The target was a DUF4426 domain-containing protein from Alkalimonas, possibly a single domain of a longer chain. The site lay across several of its strands, with a helical stretch and loops alongside.

Target sequence: MKFWLACLLSLLAWSVQAEQKQTLGPWDVHYLAFNATFLTPEVARSYGIERSRFTGIVNLSVLSSEDQSAQQVNVTGTARNLLGQQRTLRFQQVRDGAAIYYFAPLTIRNEELWRFDIQLQQGNEQQRLRFEHTYYID

The starting design was a 91-residue minibinder: MNIKEILILIKIVQALIKAMKSGGGKKPRKVAKKVVKKAKKIQKKQIKSVWTEALSSKKSKDPKDPIRFLKYMQAVTRLKKLIHKLKKALK

Computed backbone of the complex, before any changes:
Amino acid sequence: MKFWLACLLSLLAWSVQAEQKQTLGPWDVHYLAFNATFLTPEVARSYGIERSRFTGIVNLSVLSSEDQSAQQVNVTGTARNLLGQQRTLRFQQVRDGAAIYYFAPLTIRNEELWRFDIQLQQGNEQQRLRFEHTYYID
Amino acid sequence: MNIKEILILIKIVQALIKAMKSGGGKKPRKVAKKVVKKAKKIQKKQIKSVWTEALSSKKSKDPKDPIRFLKYMQAVTRLKKLIHKLKKALK
């Protein structure tokens, strides 16, 4: 027991995970997929999100790479699982002070991998964000 | 905000998974069971704490505030994945 504890403590200095971010043209796009149950009931209600065990969320924030200002963009996209089922992501914009978030809900199952293909448009600027995520349900 | 606790727990779970894969015997498995039980309570407490702080601050003018929230939620999501892997290794 004591030997394992010392080993575990020594490993604490190693791991730093970078934020999920892609620099796409003039934008730093921060993205995250997470379970709707990570929202409090109050937050989920105010964003119009069903707080269900079977709801996943795709969340984006688009910042200018130059000055880090929050950007209002048009967001569309799809999610595809390994069975070839495809869903349209319907993003809602939420403002919280100077922050601008984009949230889209998705019906999920335990251990289900989804591949996201998201288009960002602002005037003549168009960018494509692709990433994947596996949801876990308790 | 107790993001440090979540990051520490992530490192502990990673080390436990590695130790169990190398055939570490009964001691890592006993620790892993304790960590799994504790992780659910910690995760719920941290989510509530973050949203309590976020809801009480209506004066954020920093465009990077979404990044702080996303960074925390990224850590919580990563821990959930690792706990799932640890549970599979315990079976």

Every structure and outcome here was a computational prediction, and none came from an experiment. Each variant was built on the best design so far, called the parent. Swaps name binder residues, and the partners they touch belong to the target.

The first variant combined T77→L and H84→F in helix 3. The starting design had no reliable pose, so neither old residue had known partners. The binder with both swaps was predicted to underperform the parent. It also lacked a reliable pose, leaving no contacts to explain the loss.

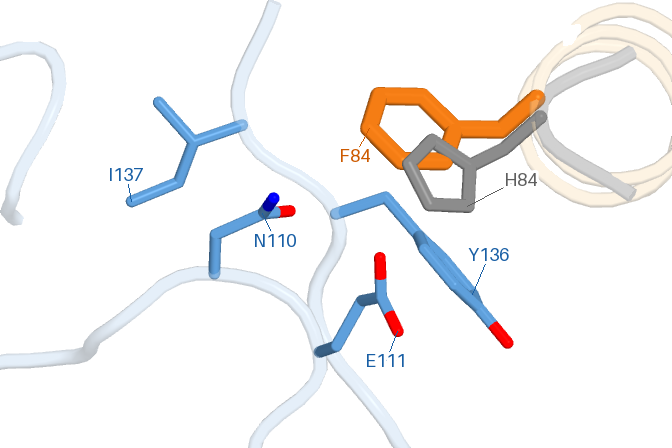
H84→F near target E111 and Y136, with the old binder laid onto the new pose, the old side chain gray, the new one orange and target residues blue. These views use one predicted model apiece and draw its polar contacts as dashes; a bond that most other predictions lack is treated as absent in the text.

D62→S changed a loop residue, again with no known partners. This variant's predicted binding paralleled the parent's. S62 hydrogen-bonded to target D96 through both backbone and side chain and lay against Y101, but these contacts brought no clear gain, and the swap was not kept.

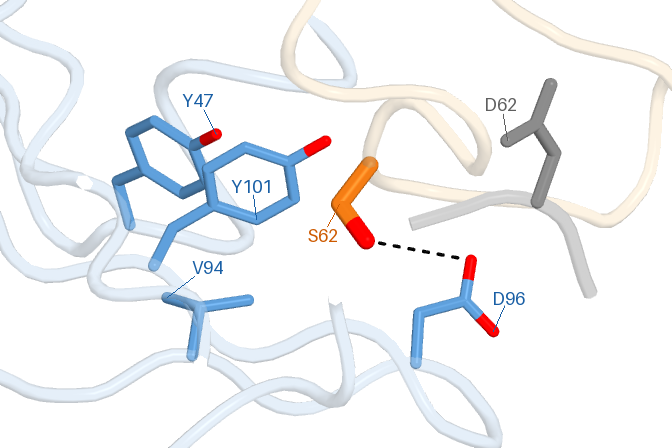
D62→S near target D96 and Y101, with the old binder laid onto the new pose.

T77→V returned to the helix 3 threonine, whose contacts were still undefined. In a word, the prediction was better. V77 settled against target L32, F34 and F38. Valine has nearly threonine's shape with a methyl in place of the hydroxyl, which probably suited this oily patch. This became the parent.

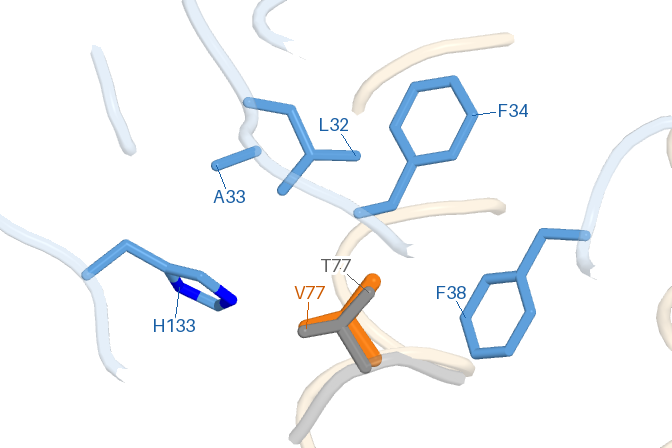
T77→V beside target L32, F34 and F38.

V77→I added one carbon to the side chain touching target L32, F34 and F38. Predicted binding deteriorated sharply, and the pose became uncertain. Isoleucine is also hydrophobic and branched, so the likely problem was too little room.

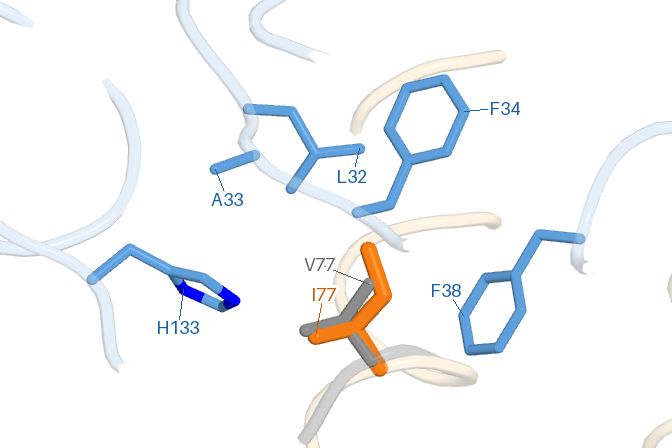
V77→I beside target L32, F34 and F38.

Consider K58→H with I67→H. Loop residue K58 only grazed target D96 and G97, while I67 in helix 3 rested on H30 and L63. The pair greatly worsened predicted binding and left no dependable pose. A polar ring may have been a poor substitute for isoleucine's packing, though the two swaps could not be separated.

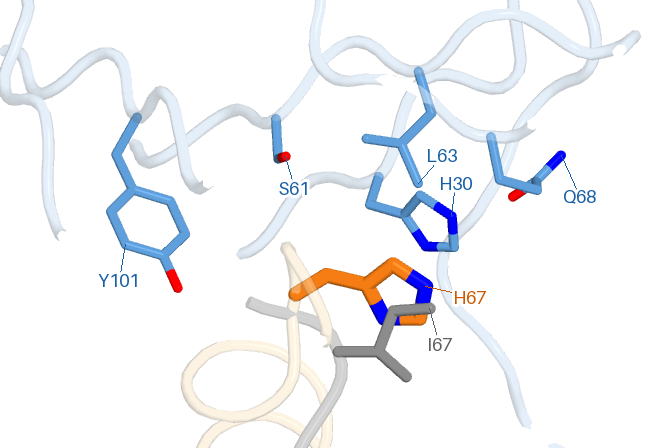
I67→H near target H30, S61 and L63.

P63→F and P66→L replaced two prolines. P63, in the loop, touched target S69 and A98, and P66, in helix 3, touched A99 and Y101. The predicted outcome for target engagement was a large loss, with no trustworthy pose. Proline restricts the backbone, so removing both may have loosened the approach to helix 3, or the larger side chains may not have fitted.

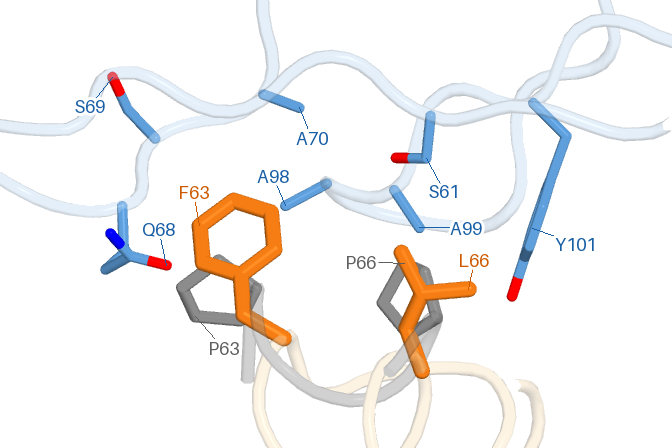
P63→F and P66→L near target S69, A98, A99 and Y101.

K59→E came with K81→W. Loop residue K59 had no lasting partner, and K81 in helix 3 leaned on target Y136. The binder with these swaps was expected to underperform the parent, and its placement was uncertain. Either the added negative charge, not far from target D96, or the bulk of tryptophan could have been responsible.

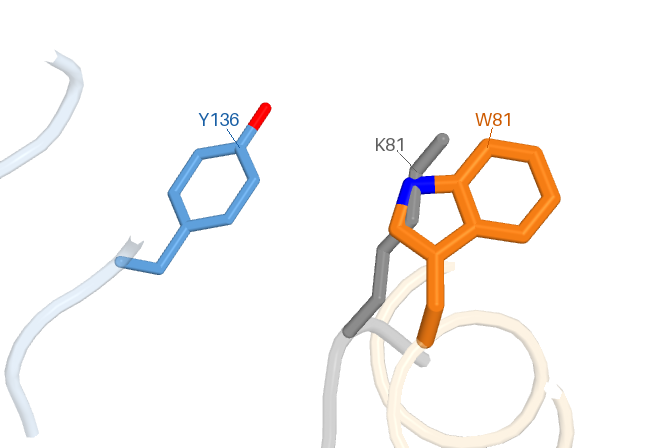
K81→W beside target Y136.

W51→F altered a helix 2 tryptophan that hydrogen-bonded to the backbone of target F38 and packed against L39, T40 and V43. This variant's modelled binding fell far below the parent's, and no firm pose remained. Phenylalanine is smaller and lacks the indole NH, suggesting that an aromatic ring alone was not enough.

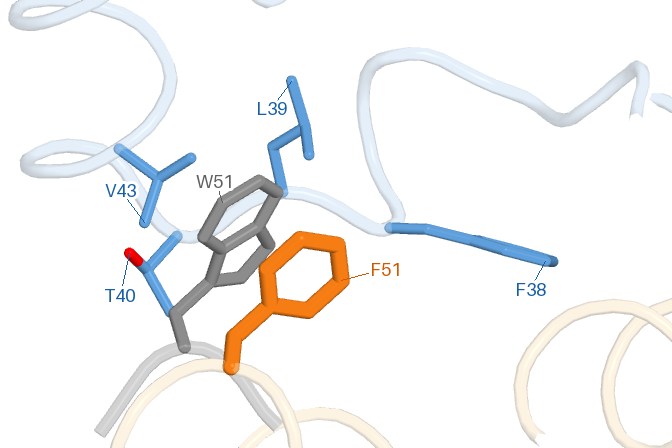
W51→F near target F38, L39, T40 and V43.

K59→R kept the positive charge at a loop position with no regular partner. The prediction, in a word, was neutral. R59 merely brushed target G97, probably too lightly to matter, and the parent stayed.

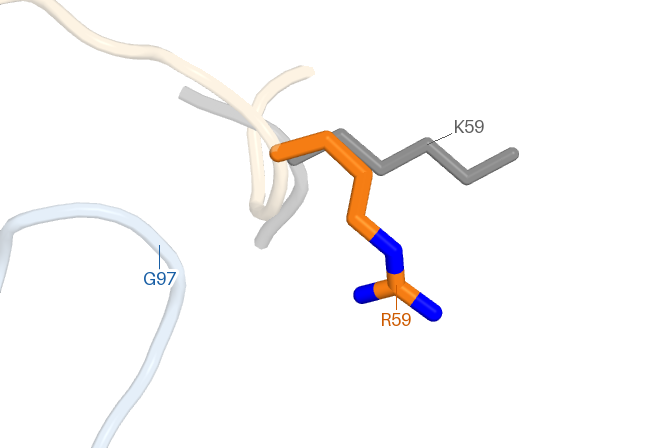
K59→R near target G97.

I47→F and V77→A changed two neighbors of target F38. I47 reached it from helix 2, and V77 also touched L32 and F34. Computed binding deteriorated severely, and the pose was no longer dependable. Alanine may have underfilled the space valine had occupied, but crowding by the new phenylalanine was also possible.

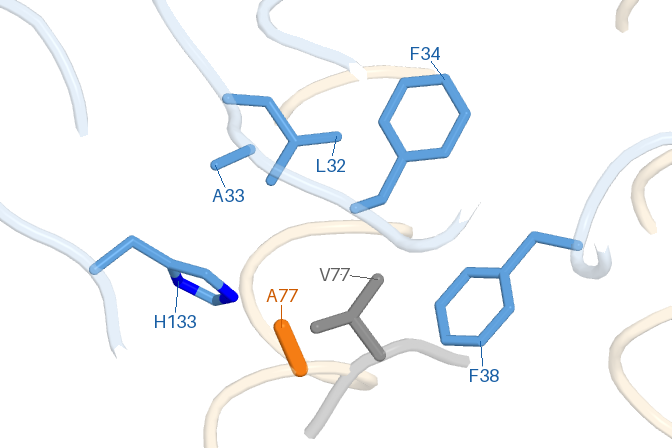
V77→A beside target L32, F34 and F38.

Consider P63→I with L70→Y. P63 lay against target S69 and A98, and L70 in helix 3 against H30 and L32. Together the swaps improved predicted binding. I63 packed against target D96 and Y101 and made a backbone hydrogen bond to Y101. Y70 kept leucine's partners, added Y31, N59, L60, S61 and Y101, and hydrogen-bonded to N59 and the backbone of L60 and S61.

Elsewhere, binder P66 gained target L63 and binder K80 gained N35, while binder K64 lost Q68 and binder I67 lost H30. Tyrosine's ring and hydroxyl plausibly suited these partly polar strands, and isoleucine supplied a backbone NH that proline lacks. Neither swap was tested alone, and both entered the parent.

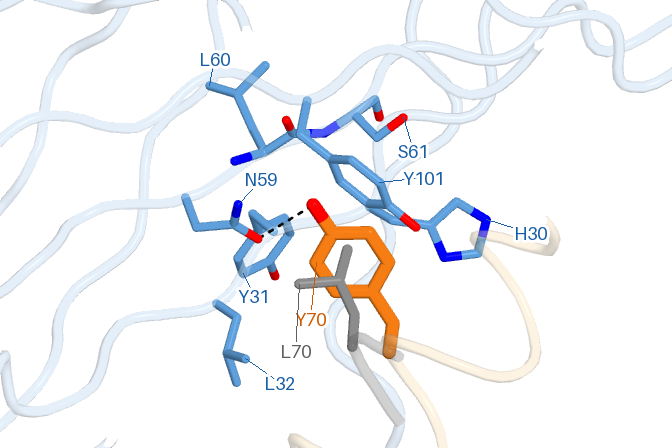
L70→Y among target H30, Y31, L32, N59, L60, S61 and Y101.

K11→R in helix 1 was paired with K61→A in the loop. Neither lysine had a steady partner on the target. The predicted outcome was an improvement. The new residues had no steady partners either, so the contacts did not explain it. Both swaps were carried forward.

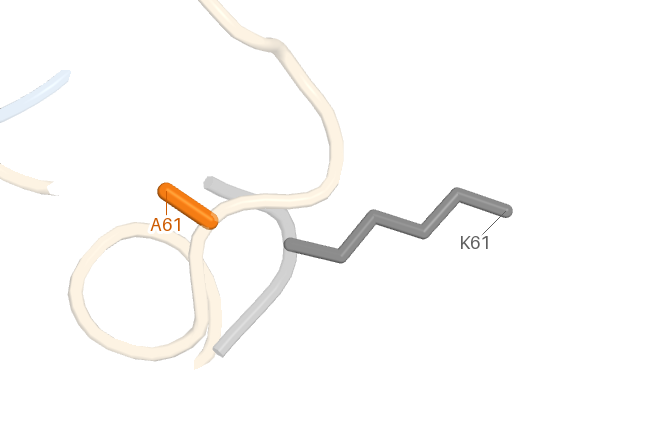
K61→A, with no target residue close enough to be drawn.

F69→Q and R78→Q both fell in helix 3, where F69 rested on target Y101 and R78 made no consistent contact. The binder with both glutamines was predicted to underperform the parent by a wide margin, and it had no reliable pose. Losing the ring against Y101 seemed the likelier cause, although R78 may have mattered indirectly.

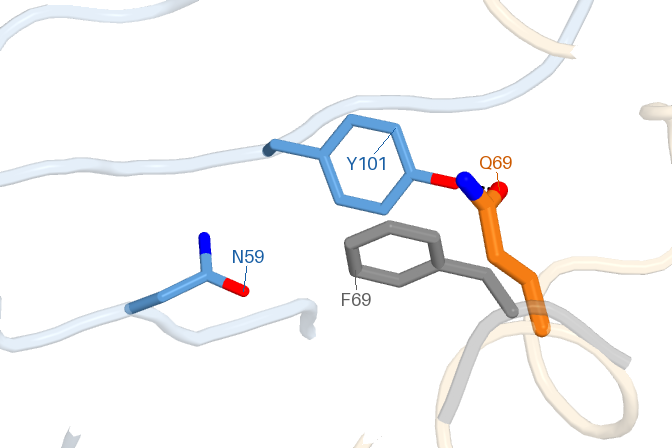
F69→Q near target N59 and Y101.

L7→Y in helix 1 accompanied a retry of D62→S. L7 had no stable target contact, and D62 only skimmed target Y101. This variant's predicted binding outperformed the parent's. Y7 still had no partner, while S62 hydrogen-bonded to target D96. Binder I63 gained target Y47, but binder I67 lost L63, binder M73 lost L32, and binder K80 lost a hydrogen bond to the Y136 backbone.

Replacing an acid with a hydrogen-bond donor beside target D96 made chemical sense. Yet D62→S alone had been neutral in the starting design, so any benefit may have depended on the intervening swaps or on Y7. Both swaps were kept.

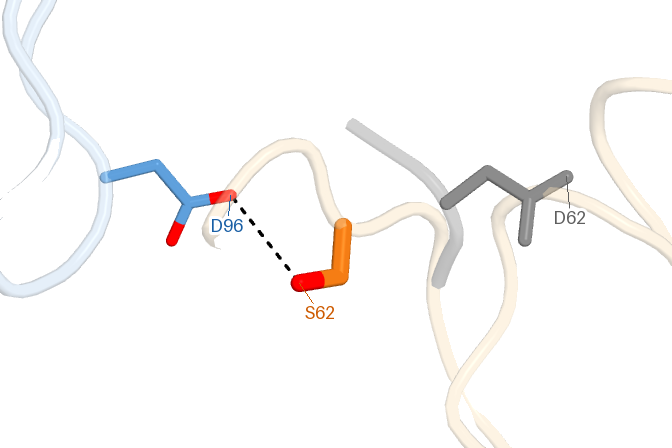
D62→S beside target D96, with the old binder laid onto the new pose.

N2→D and W51→R came together. N2, in a loop, had no regular partner, whereas W51 still held the target's F38 backbone and its L39, T40 and V43. In short, the prediction was much worse. D2 found no partner, and the binder's R51 kept only T40 and sat near the target's own positively charged R51. Binder I67 regained target L63, but binder I63 lost a backbone hydrogen bond to D96. As with phenylalanine, losing tryptophan's packing and hydrogen bond was the probable cost, here perhaps compounded by repulsion.

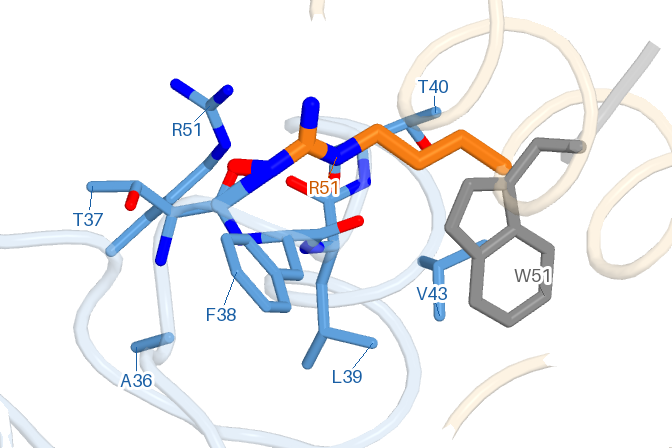
W51→R near target F38, L39, T40, V43 and R51.

F69→W and Y70→Q changed adjacent rings in helix 3. F69 touched target F34, Y101 and F103, while Y70 spanned H30 to L32, N59 to S61 and Y101, with hydrogen bonds to N59 and the S61 backbone. Predicted binding deteriorated greatly. W69 packed against target L32, F34 and Y101 and bonded to N59, but lost F103. Q70 turned to target Q20 and H30, hydrogen-bonding to H30 and the backbone of Q20 and Y31.

Binder I67 picked up target L63, and binder M73 picked up L32, which binder Q74 and V77 both lost. The new hydrogen bonds apparently could not replace tyrosine's broad coverage, though the larger tryptophan may also have displaced the helix.

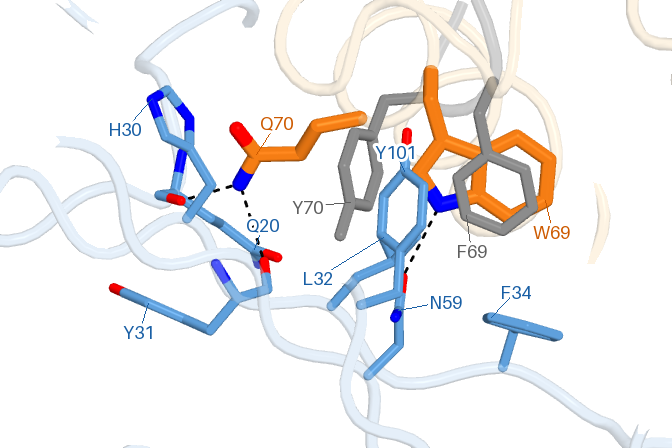
F69→W and Y70→Q among target Q20, H30, L32, F34, N59 and Y101.

The best design carried L7→Y, K11→R, K61→A, D62→S, P63→I, L70→Y and T77→V. It had a confidently modelled interface and was predicted to bind far better than the start.

Final sequence: MNIKEIYILIRIVQALIKAMKSGGGKKPRKVAKKVVKKAKKIQKKQIKSVWTEALSSKKSASIKDPIRFYKYMQAVVRLKKLIHKLKKALK

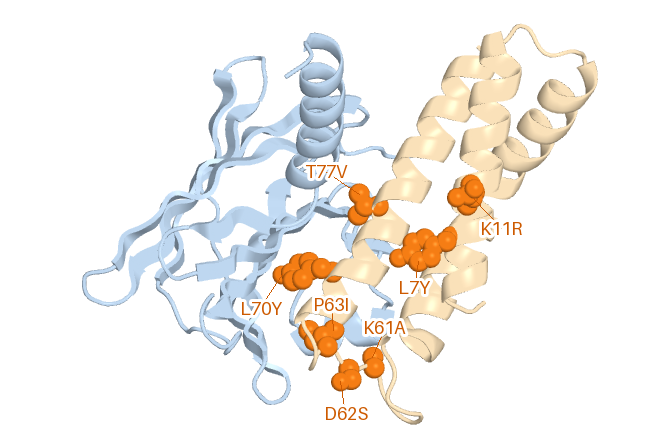
The final complex, with the target pale blue, the binder pale orange and side chains that differ from the start as orange spheres.

The predictions favored a binder that covered target L32, F34 and F38 with closely fitted hydrophobic side chains. The clearest preferences, each supported by single swaps, were valine at binder position 77 and tryptophan at 51, whose ring both packed and bonded to the target's F38 backbone. Binder I47, M73 and V76 completed that patch. On less direct evidence, the target's strands favored phenylalanine at binder position 69 and tyrosine at 70, and target D96 and Y101 suited a loop with serine at 62 and isoleucine at 63, followed by P66.

At the rim, binder K80 and K88 formed salt bridges with target D138 and E111, binder Q74 and H84 bonded to target Q20 and E111, and binder K81 lay on Y136, though none was tested alone. The predictions argued against enlarging V77 or replacing W51 with a smaller ring or a positive charge. More tentatively, they disfavored shrinking V77, putting polar residues at binder positions 67, 69 or 70, and adding bulky rings at 47 or 81.